The target was a nucleoside 2-deoxyribosyltransferase from Alphaproteobacteria, or possibly one domain of it: MRSIYLAGPDVFYPDGAQRLAAKADMVRAAGYLPIHAGVMAYPECDNRFATGCAISAVNELCLRGADILMANLTPLRGVGADTGTVFELAFMAALNRPIFGYTEDSRPHLQRIRDHYQADAMSDADGVLRSPDGLMVEHHDMTDNLMIDGAVSHRLGRILRPQFPDESPVDVFSRCLEIVIQKDDMVQRRLGKSYDTIPLPPANCP

The starting binder was a nanobody of 114 residues: QVQLQESGGGLVQAGGSLRLSCAASGSTSSIYMMGWYRQAPGKQREFVAISFREVIRLAGSVKGRFTISRDNAKNTVYLQMNSLEPEDTAVYYCNVITSKGSYWGQGTQVTVSA

Here is the predicted structure of the unmutated complex.
């Protein structure tokens, strides 16, 4: 049975256990094995730092064993995806496994930047697009940082956004899972290949 | 709440066919998935087939022999089982996923004699 690692900031919400259980129920019903924080037996250690490192080690073992990543890339504490989720995504990208993304934020990346600064980004004298604080703004018609959108796009997925402002989070997740089911043959072929036979992404175009 | 009514099980000889149905009633406005699982004596419940939104998925063991279809107007899913084998003998359970949760039928017995 192919497994799906459910990554995302869900665990940080007050109702995080319920959110993860609902997603896991859909994944299991679709004939996949759901892997998520709600089913992990995390160790307690002598101090908080050691406990955090042990949790990280358990999650890395689970990622190594997972066939597919579904990543909730909803921004957490800023304009970008949760950093723990991005780490897990990068881990699966290094293993070259299928990655599917979704978000509860309907805005493309540039709009998230505009909203954060409550101002447009402007080109400087060298033609570089900059936010009001002078930082460069990358703009490639993407949802998040180009490393995130690129990693997903090279590995069968896209980052699905809500199709309308009040599309429910469950509906967005279900559309992402529908794509995983639709691409099941491509997933199987990718997992059946050795890492050495999967070509690196082309430098000039995805 | 969603109530599920399964039907169509029974006894059939190897090579025969059966058609299972499962009708959902109650709070059915947000059905994402309707599907079939089975449990043979002494075994774990296993995936058979699902209709999820606009896609279907079948277990490898039943591909080419079973088909799944859905009548959204009646909130009913069908499992057409052809070329039945003794190994298909099990209790078949309907499963429905809505925005409110997961619901299971009580099961219908399918027995395939040699």
């Amino acid at each position: 049975m192919r497994s799906i690692y459910l990554a995302g900031p869900d665990v940080f919400y007050p109702d995080g256990a319920q959110r993860l259980a609902a997603k896991a129920d859909m994944v299991r019903a679709a004939g996949y094995l759901p892997i998520h924080a709600g089913v992990m037996a995390y160790p307690e250690c002598d101090n908080r730092f050691a406990t955090g490192c042990a949790i990280s080690a358990v999650n890395e073992l689970c990622l190594r064993g997972a066939d597919i990543l579904m990543a909730n890339l909803t921004p957490l504490r800023g304009v970008g995806a949760d950093t723990g989720t991005v780490f897990e995504l990068a881990f699966m990208a290094a293993l070259n496994r299928p990655i599917f993304g979704y978000t509860e934020d309907s805005r493309p990346h540039l709009q998230r930047i505009r909203d954060h600064y409550q101002a447009d980004a402007m080109s400087d004298a060298d033609g570089v697009l900059r936010s009001p604080d002078g930082l460069m703004v990358e703009h490639h018609d993407m949802t998040d940082n180009l490393m995130i959108d690129g990693a997903v796009s090279h590995r069968l997925g896209r980052i699905l956004r809500p199709q309308f402002p009040d599309e429910s989070p469950v509906d967005v997740f279900s559309r992402c899972l529908e794509i995983v089911i639709q691409k099941d043959d491509m997933v199987q072929r990718r997992l059946g290949k050795s890492y050495d036979t999967i070509p690196l992404p082309p430098a000039n175009c995805p | 709440q969603v109530q599920l009514q399964e039907s169509g099980g029974g006894l059939v000889q190897a090579g025969g066919s059966l058609r299972l149905s499962c009708a959902a009633s109650g709070s059915t406005s947000s059905i994402y998935m309707m599907g079939w699982y089975r449990q043979a004596p002494g075994k774990q419940r296993e995936f058979v087939a699902i209709s999820f939104r606009e896609v279907i998925r079948l277990a490898g063991s039943v591909k080419g022999r079973f088909t799944i279809s859905r009548d959204n107007a009646k909130n009913t899913v069908y499992l057409q089982m052809n070329s039945l084998e003794p190994e298909d003998t099990a209790v078949y359970y309907c499963n429905v996923i809505t925005s409110k949760g997961s619901y299971w039928g009580q099961g219908t017995q399918v027995t395939v004699s040699a």

Let us begin with the site, numbering each chain sequentially rather than by an antibody scheme. It lay mostly on two helical stretches of the target. One ran from Asp25 to Ala30 and led into a loop at Gly31 and Tyr32. The other ran from Val170 to Asp185, mixing hydrophobic residues such as Leu177 and Ile181 with acidic ones such as Glu178 and Asp184. The nanobody met the first stretch with CDR1, CDR2, CDR3 and its framework, and the second chiefly with CDR2.

Every structure and every change in binding that follows was a computer's prediction, and none was observed in an experiment. Each round made one substitution in the best design so far, which we will call the reference.

## Round 1: Val55→Lys

In the Val55→Lys variant, the predicted interaction with the target was greatly weakened. Val55, in the binder's CDR2, had rested against the target's Glu178, Ile181 and Gln182. With lysine there, the complex could not be modelled reliably, so we had no new contacts to read. A positive charge near Glu178 might look attractive, but the likelier need was for a compact, nonpolar side chain beside Ile181. The starting design remained the reference.

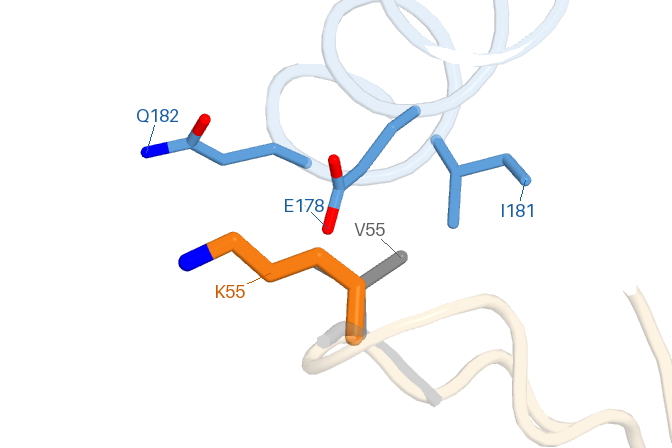
Val55→Lys near the target's Glu178, Ile181 and Gln182, with the old side chain in gray, the new one in orange and target residues in blue. Here and below, any dashes link polar atoms that lie close in one sampled model; only those that persist from model to model count as bonds in the text.

## Round 2: Ser102→Thr

In terms of predicted binding, Ser102→Thr was an improvement over the reference. The serine, in CDR3, had made no consistent contact, whereas the threonine formed a hydrogen bond to the target's Asp25. Both residues carry a hydroxyl, but threonine is branched and moves less freely, which may have held that hydroxyl toward the carboxylate. Thr102 was carried forward.

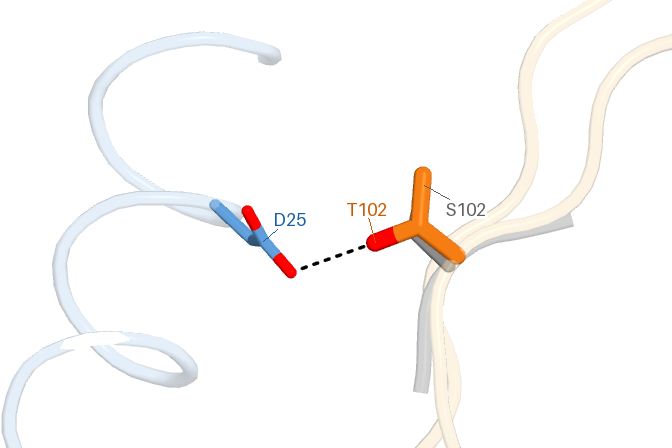
Ser102→Thr with the target's Asp25.

## Round 3: Phe52→Val

With Phe52→Val applied, computed binding was sharply reduced. Notice where this CDR2 ring sat: it touched the target's Met26 on one helix and Ser174, Leu177, Glu178 and Ile181 on the other. The valine variant gave no trustworthy placement on the target. Valine is hydrophobic too, but it was presumably too short to span the two helices. Phe52 stayed.

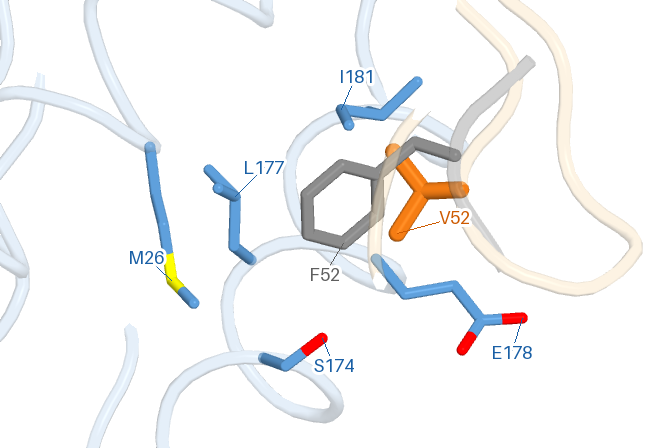
Phe52→Val among the target's Met26, Ser174, Leu177, Glu178 and Ile181.

## Round 4: Glu54→Pro

The binder carrying Glu54→Pro was predicted to fall far short of the reference. Glu54, also in CDR2, had hydrogen-bonded to the target's Glu178 through its backbone rather than its side chain. Proline has no amide hydrogen to donate, and its ring restricts the shape of a loop. Either effect could have been responsible, though the modelled complex was too uncertain to tell us. The substitution was dropped.

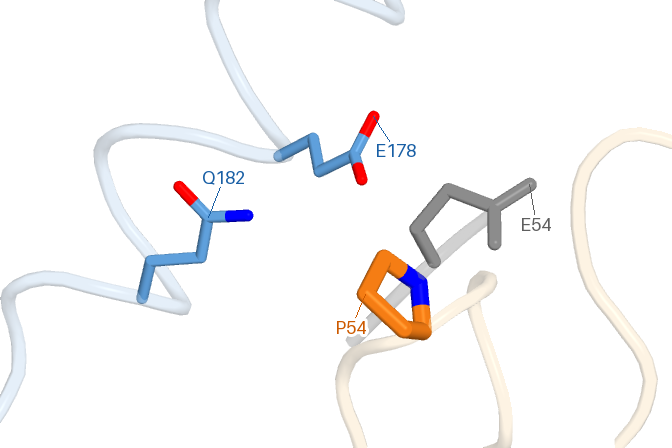
Glu54→Pro beside the target's Glu178 and Gln182.

## Round 5: Arg57→Lys

In the Arg57→Lys variant, the predicted interaction was essentially preserved. This CDR2 arginine had formed a salt bridge with the target's Asp184, donated hydrogen bonds to the backbone of Ala30 and Gly31, and lain against the target's Tyr32 and Ile181. It also sat close to a like charge, the target's Arg2.

Lysine kept the salt bridge, the bond to Ala30 and the contact with Ile181. It gave up Gly31 and Tyr32, and the binder's Phe47 lost touch with Ala30, but the close approach to Arg2 disappeared as well. Perhaps those effects cancelled, or perhaps a long, positive side chain reaching Asp184 was most of what mattered. With no gain, the reference kept its arginine.

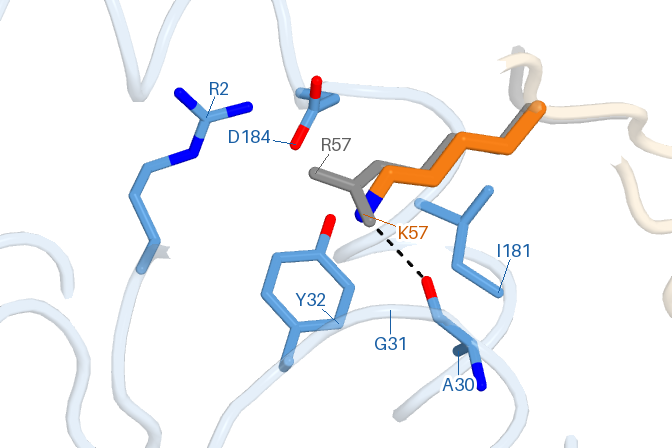
Arg57→Lys with the target's Arg2, Ala30, Gly31, Tyr32, Ile181 and Asp184.

## Round 6: Phe52→Tyr

In terms of computed binding, Phe52→Tyr was a long step backward. The only addition was a hydroxyl, on the ring that had lain between the target's Met26 and the helix bearing Leu177 and Ile181. Yet no dependable structure of the complex emerged. A buried hydroxyl needs both room and a hydrogen-bonding partner, and we might infer that this spot lacked one or both. Phenylalanine was retained.

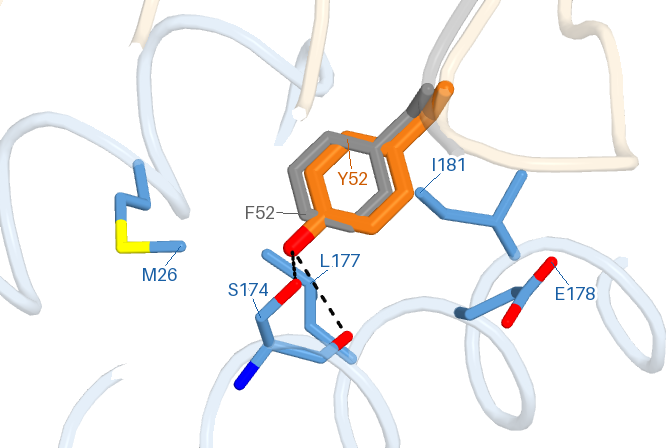
Phe52→Tyr with the target's Met26, Ser174, Leu177, Glu178 and Ile181.

## Round 7: Ile97→Asp

With Ile97→Asp applied, binding was expected to drop steeply. In the reference, this CDR3 isoleucine leaned on the target's Asp25, Met26 and Ala29, while the aspartate variant could not be placed with any assurance. The chemistry suggested two problems: a charge had replaced a hydrocarbon against methionine and alanine, and that charge was the same as Asp25's. Ile97 stayed.

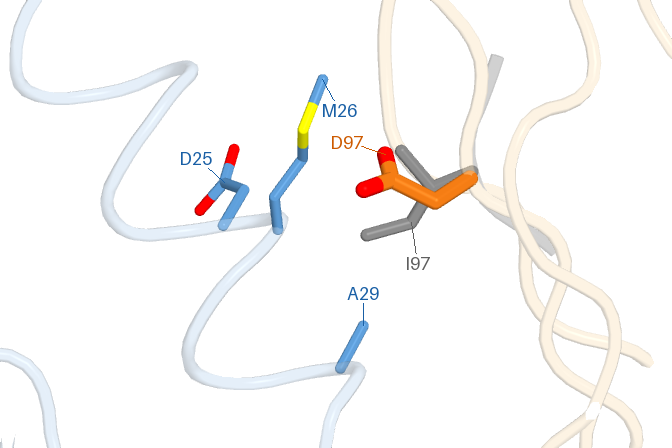
Ile97→Asp facing the target's Asp25, Met26 and Ala29.

## Round 8: Tyr32→Phe

Carrying Tyr32→Phe, the binder did far worse than the reference in predicted binding. This was the nanobody's own Tyr32, in CDR1, which had contacted the target's Met26, Val170, Asp171 and Ser174 and hydrogen-bonded to Asp171. The variant's position on the target was left unresolved. Removing the hydroxyl put a wholly nonpolar ring next to a carboxylate, so one reading was that this partly polar spot favored a side chain with a polar end. The substitution was set aside.

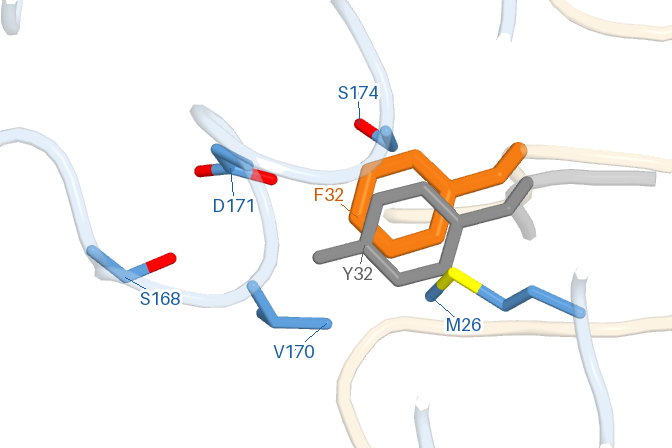
The binder's Tyr32→Phe near the target's Met26, Ser168, Val170, Asp171 and Ser174.

## Round 9: Phe52→Trp

In the Phe52→Trp variant, the computed interaction was severely weakened. Once again, the contacts with the target's Met26, Ser174, Leu177, Glu178 and Ile181 gave way to a complex too uncertain to interpret. The double ring was probably too bulky. Smaller, more polar and larger replacements had now all fared badly, which suggested a space closely matched to phenylalanine. The reference was unchanged.

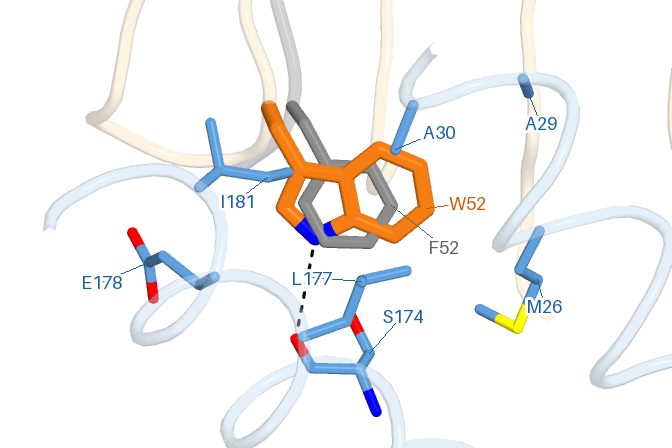
Phe52→Trp surrounded by the target's Met26, Ala29, Ala30, Ser174, Leu177, Glu178 and Ile181.

## Round 10: Val55→Gly

As far as predicted binding went, Val55→Gly was a major setback. Glycine left no side chain to meet the target's Glu178, Ile181 and Gln182, and no credible arrangement of the complex was found. It may also have loosened CDR2. Taken with the lysine result, this pointed to a position that needed some nonpolar bulk without great length or charge. Val55 was kept.

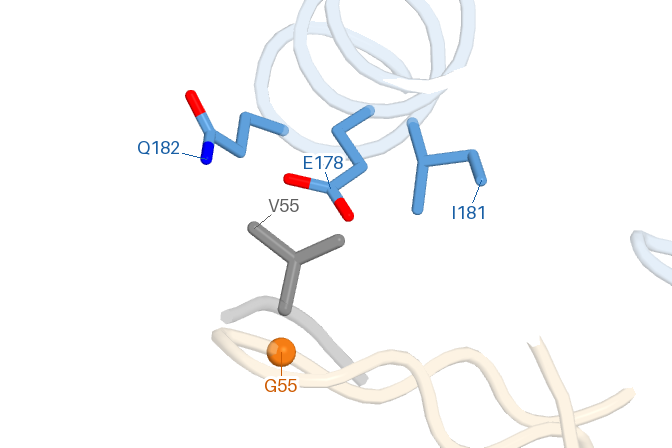
Val55→Gly opposite the target's Glu178, Ile181 and Gln182.

## Round 11: Arg53→Gly

With Arg53→Gly applied, modelled binding was reduced. This CDR2 arginine had made a salt bridge with the target's Glu178 and a hydrogen bond to Ser174, and had touched Arg175 despite their shared charge. Glycine could offer none of this, and the variant could not be positioned reliably. Any relief from repulsion by Arg175 was apparently outweighed by losing the side chain and its pairing with Glu178. Arg53 remained.

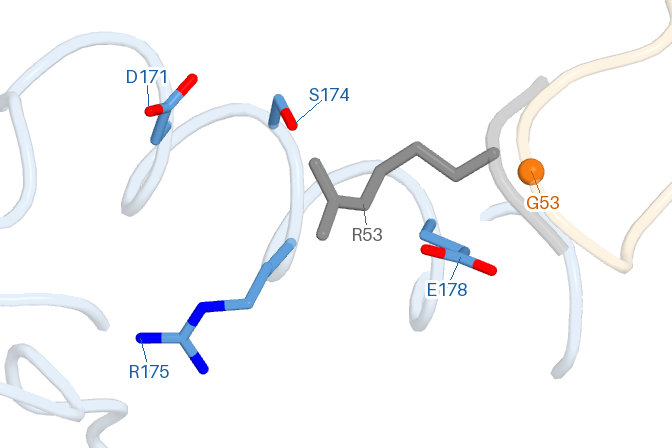
Arg53→Gly with the target's Asp171, Ser174, Arg175 and Glu178.

## Round 12: Ile56→Thr

The binder carrying Ile56→Thr was predicted to outperform the reference. Here the residue's own contacts did not explain the result, since isoleucine and threonine alike only grazed the target's Ile181. The differences appeared elsewhere. The binder's Met33 gained contact with the target's Met26 and Ala30, and its Ile50 with Ala29, while its Tyr37 lost a hydrogen bond to the backbone of Ala29. A smaller, more polar residue at this CDR2 position may have let the nanobody settle a little differently on the helix. Thr56 joined Thr102 in the reference.

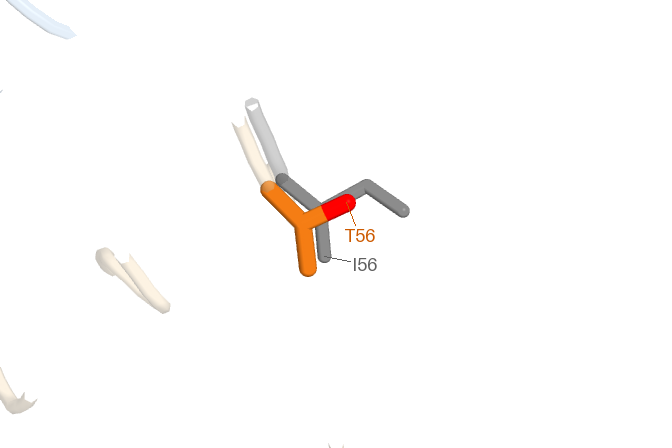
Ile56→Thr, with no target residue near enough to be drawn.

## Round 13: Met33→Phe

In the Met33→Phe variant, the predicted interaction was much weaker. Met33, in CDR1, had by now nestled against the target's Met26, Ala29 and Ala30. Alanines let a partner come very close to a helix, and a slim, flexible methionine can adapt to such a surface. A rigid ring plausibly could not, although there was no reliable complex in which to check. Methionine stayed.

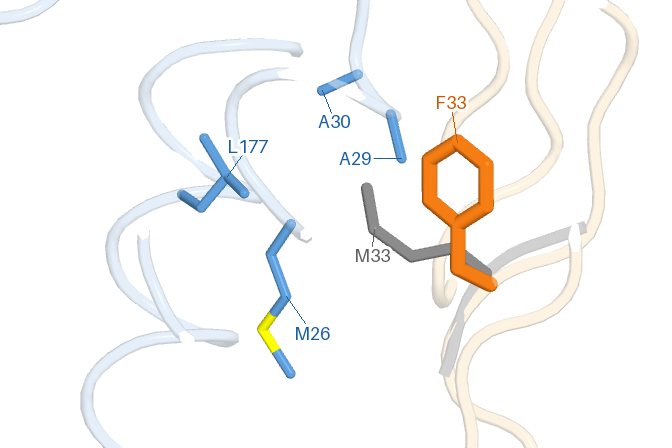
Met33→Phe against the target's Met26, Ala29, Ala30 and Leu177.

## Round 14: Arg53→Pro

In terms of expected binding, Arg53→Pro was a large step back from the reference. As with glycine, the side chain that paired with the target's Glu178 and hydrogen-bonded to Ser174 was removed, and the way the two proteins met became uncertain. The penalty was greater this time, perhaps because proline also constrained the backbone right beside the binder's Phe52 and Glu54. It was not carried forward.

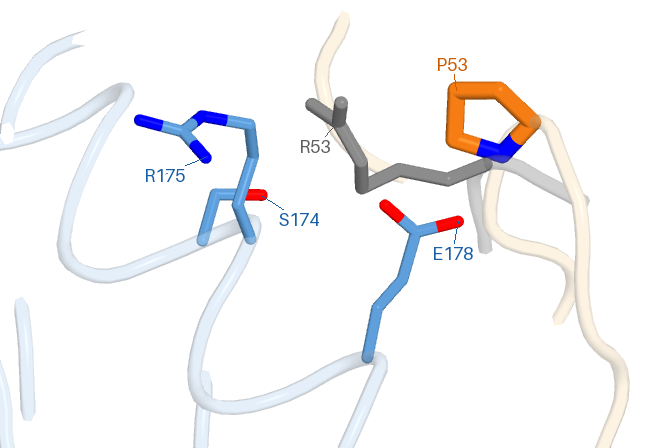
Arg53→Pro next to the target's Ser174, Arg175 and Glu178.

## Round 15: Tyr32→Arg

With Tyr32→Arg applied to the binder, predicted binding was greatly enhanced. The arginine kept the tyrosine's contacts with the target's Met26 and Val170, but lost those with Asp171, including the hydrogen bond. Elsewhere, the binder's Arg57 came to rest against Asp184, and its Arg53 lost the hydrogen bond to Ser174.

These contacts did not account for so large a gain. They did show that the bond to Asp171 was dispensable, so its loss alone could not explain the phenylalanine result. Arginine combines a hydrocarbon stem with a polar tip, and its charge may have suited this acidic neighborhood, although no salt bridge from it appeared. Arg32 was kept.

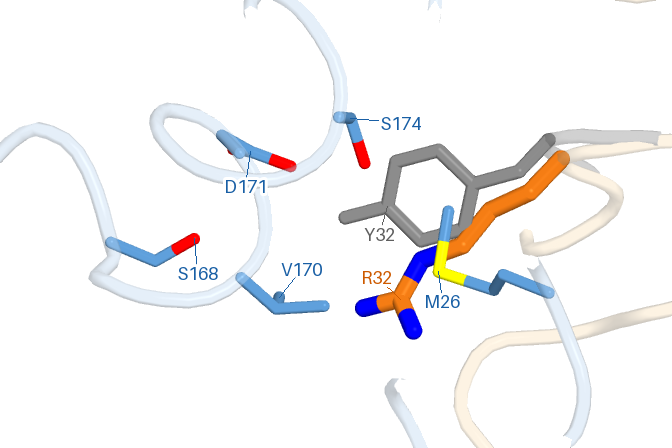
The binder's Tyr32→Arg near the target's Met26, Ser168, Val170, Asp171 and Ser174.

## The final design

The best design overall combined Ser102→Thr, Ile56→Thr and Tyr32→Arg: QVQLQESGGGLVQAGGSLRLSCAASGSTSSIRMMGWYRQAPGKQREFVAISFREVTRLAGSVKGRFTISRDNAKNTVYLQMNSLEPEDTAVYYCNVITSKGTYWGQGTQVTVSA

It was predicted to bind far better than the starting nanobody, and its interface was modelled with confidence. That interface also included a salt bridge from the binder's framework Lys63 to the target's Asp185, and a hydrogen bond from its Arg57 to the target's Tyr32, neither of which could be credited to a particular substitution.

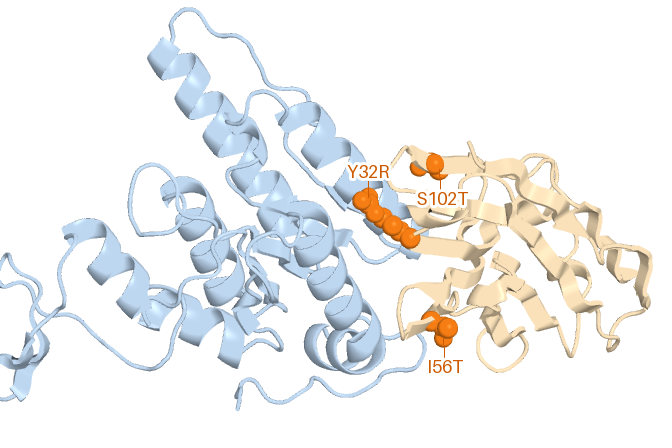
The whole final complex, with the target in pale blue, the binder in pale orange and the side chains that differ from the start as orange spheres.

So what did this target want? At the center, the predictions favored closely fitted hydrophobic side chains on the binder: phenylalanine at 52 between the target's Met26, Leu177 and Ile181, valine at 55 against Ile181, methionine at 33 over Ala29 and Ala30, and isoleucine at 97 by Asp25 and Ala29. The binder's Tyr37, Phe47 and Ile50 also met the stretch from Arg28 to Gly31, but were never varied.

Around that center, the predictions favored positive or hydrogen-bonding groups suited to an acidic rim: arginine at binder position 53 for the target's Glu178, arginine or lysine at 57 for Asp184, and threonine at 102 for Asp25. They also preferred arginine at 32, over Met26 and Val170, and threonine at 56, for less clear reasons.

They argued against resizing Phe52 or adding a hydroxyl to it, against phenylalanine at 32 or 33, and against lysine at 55 or aspartate at 97. And in the part of CDR2 that lay along the target's Glu178, they disfavored glycine at 53 or 55 and proline at 53 or 54.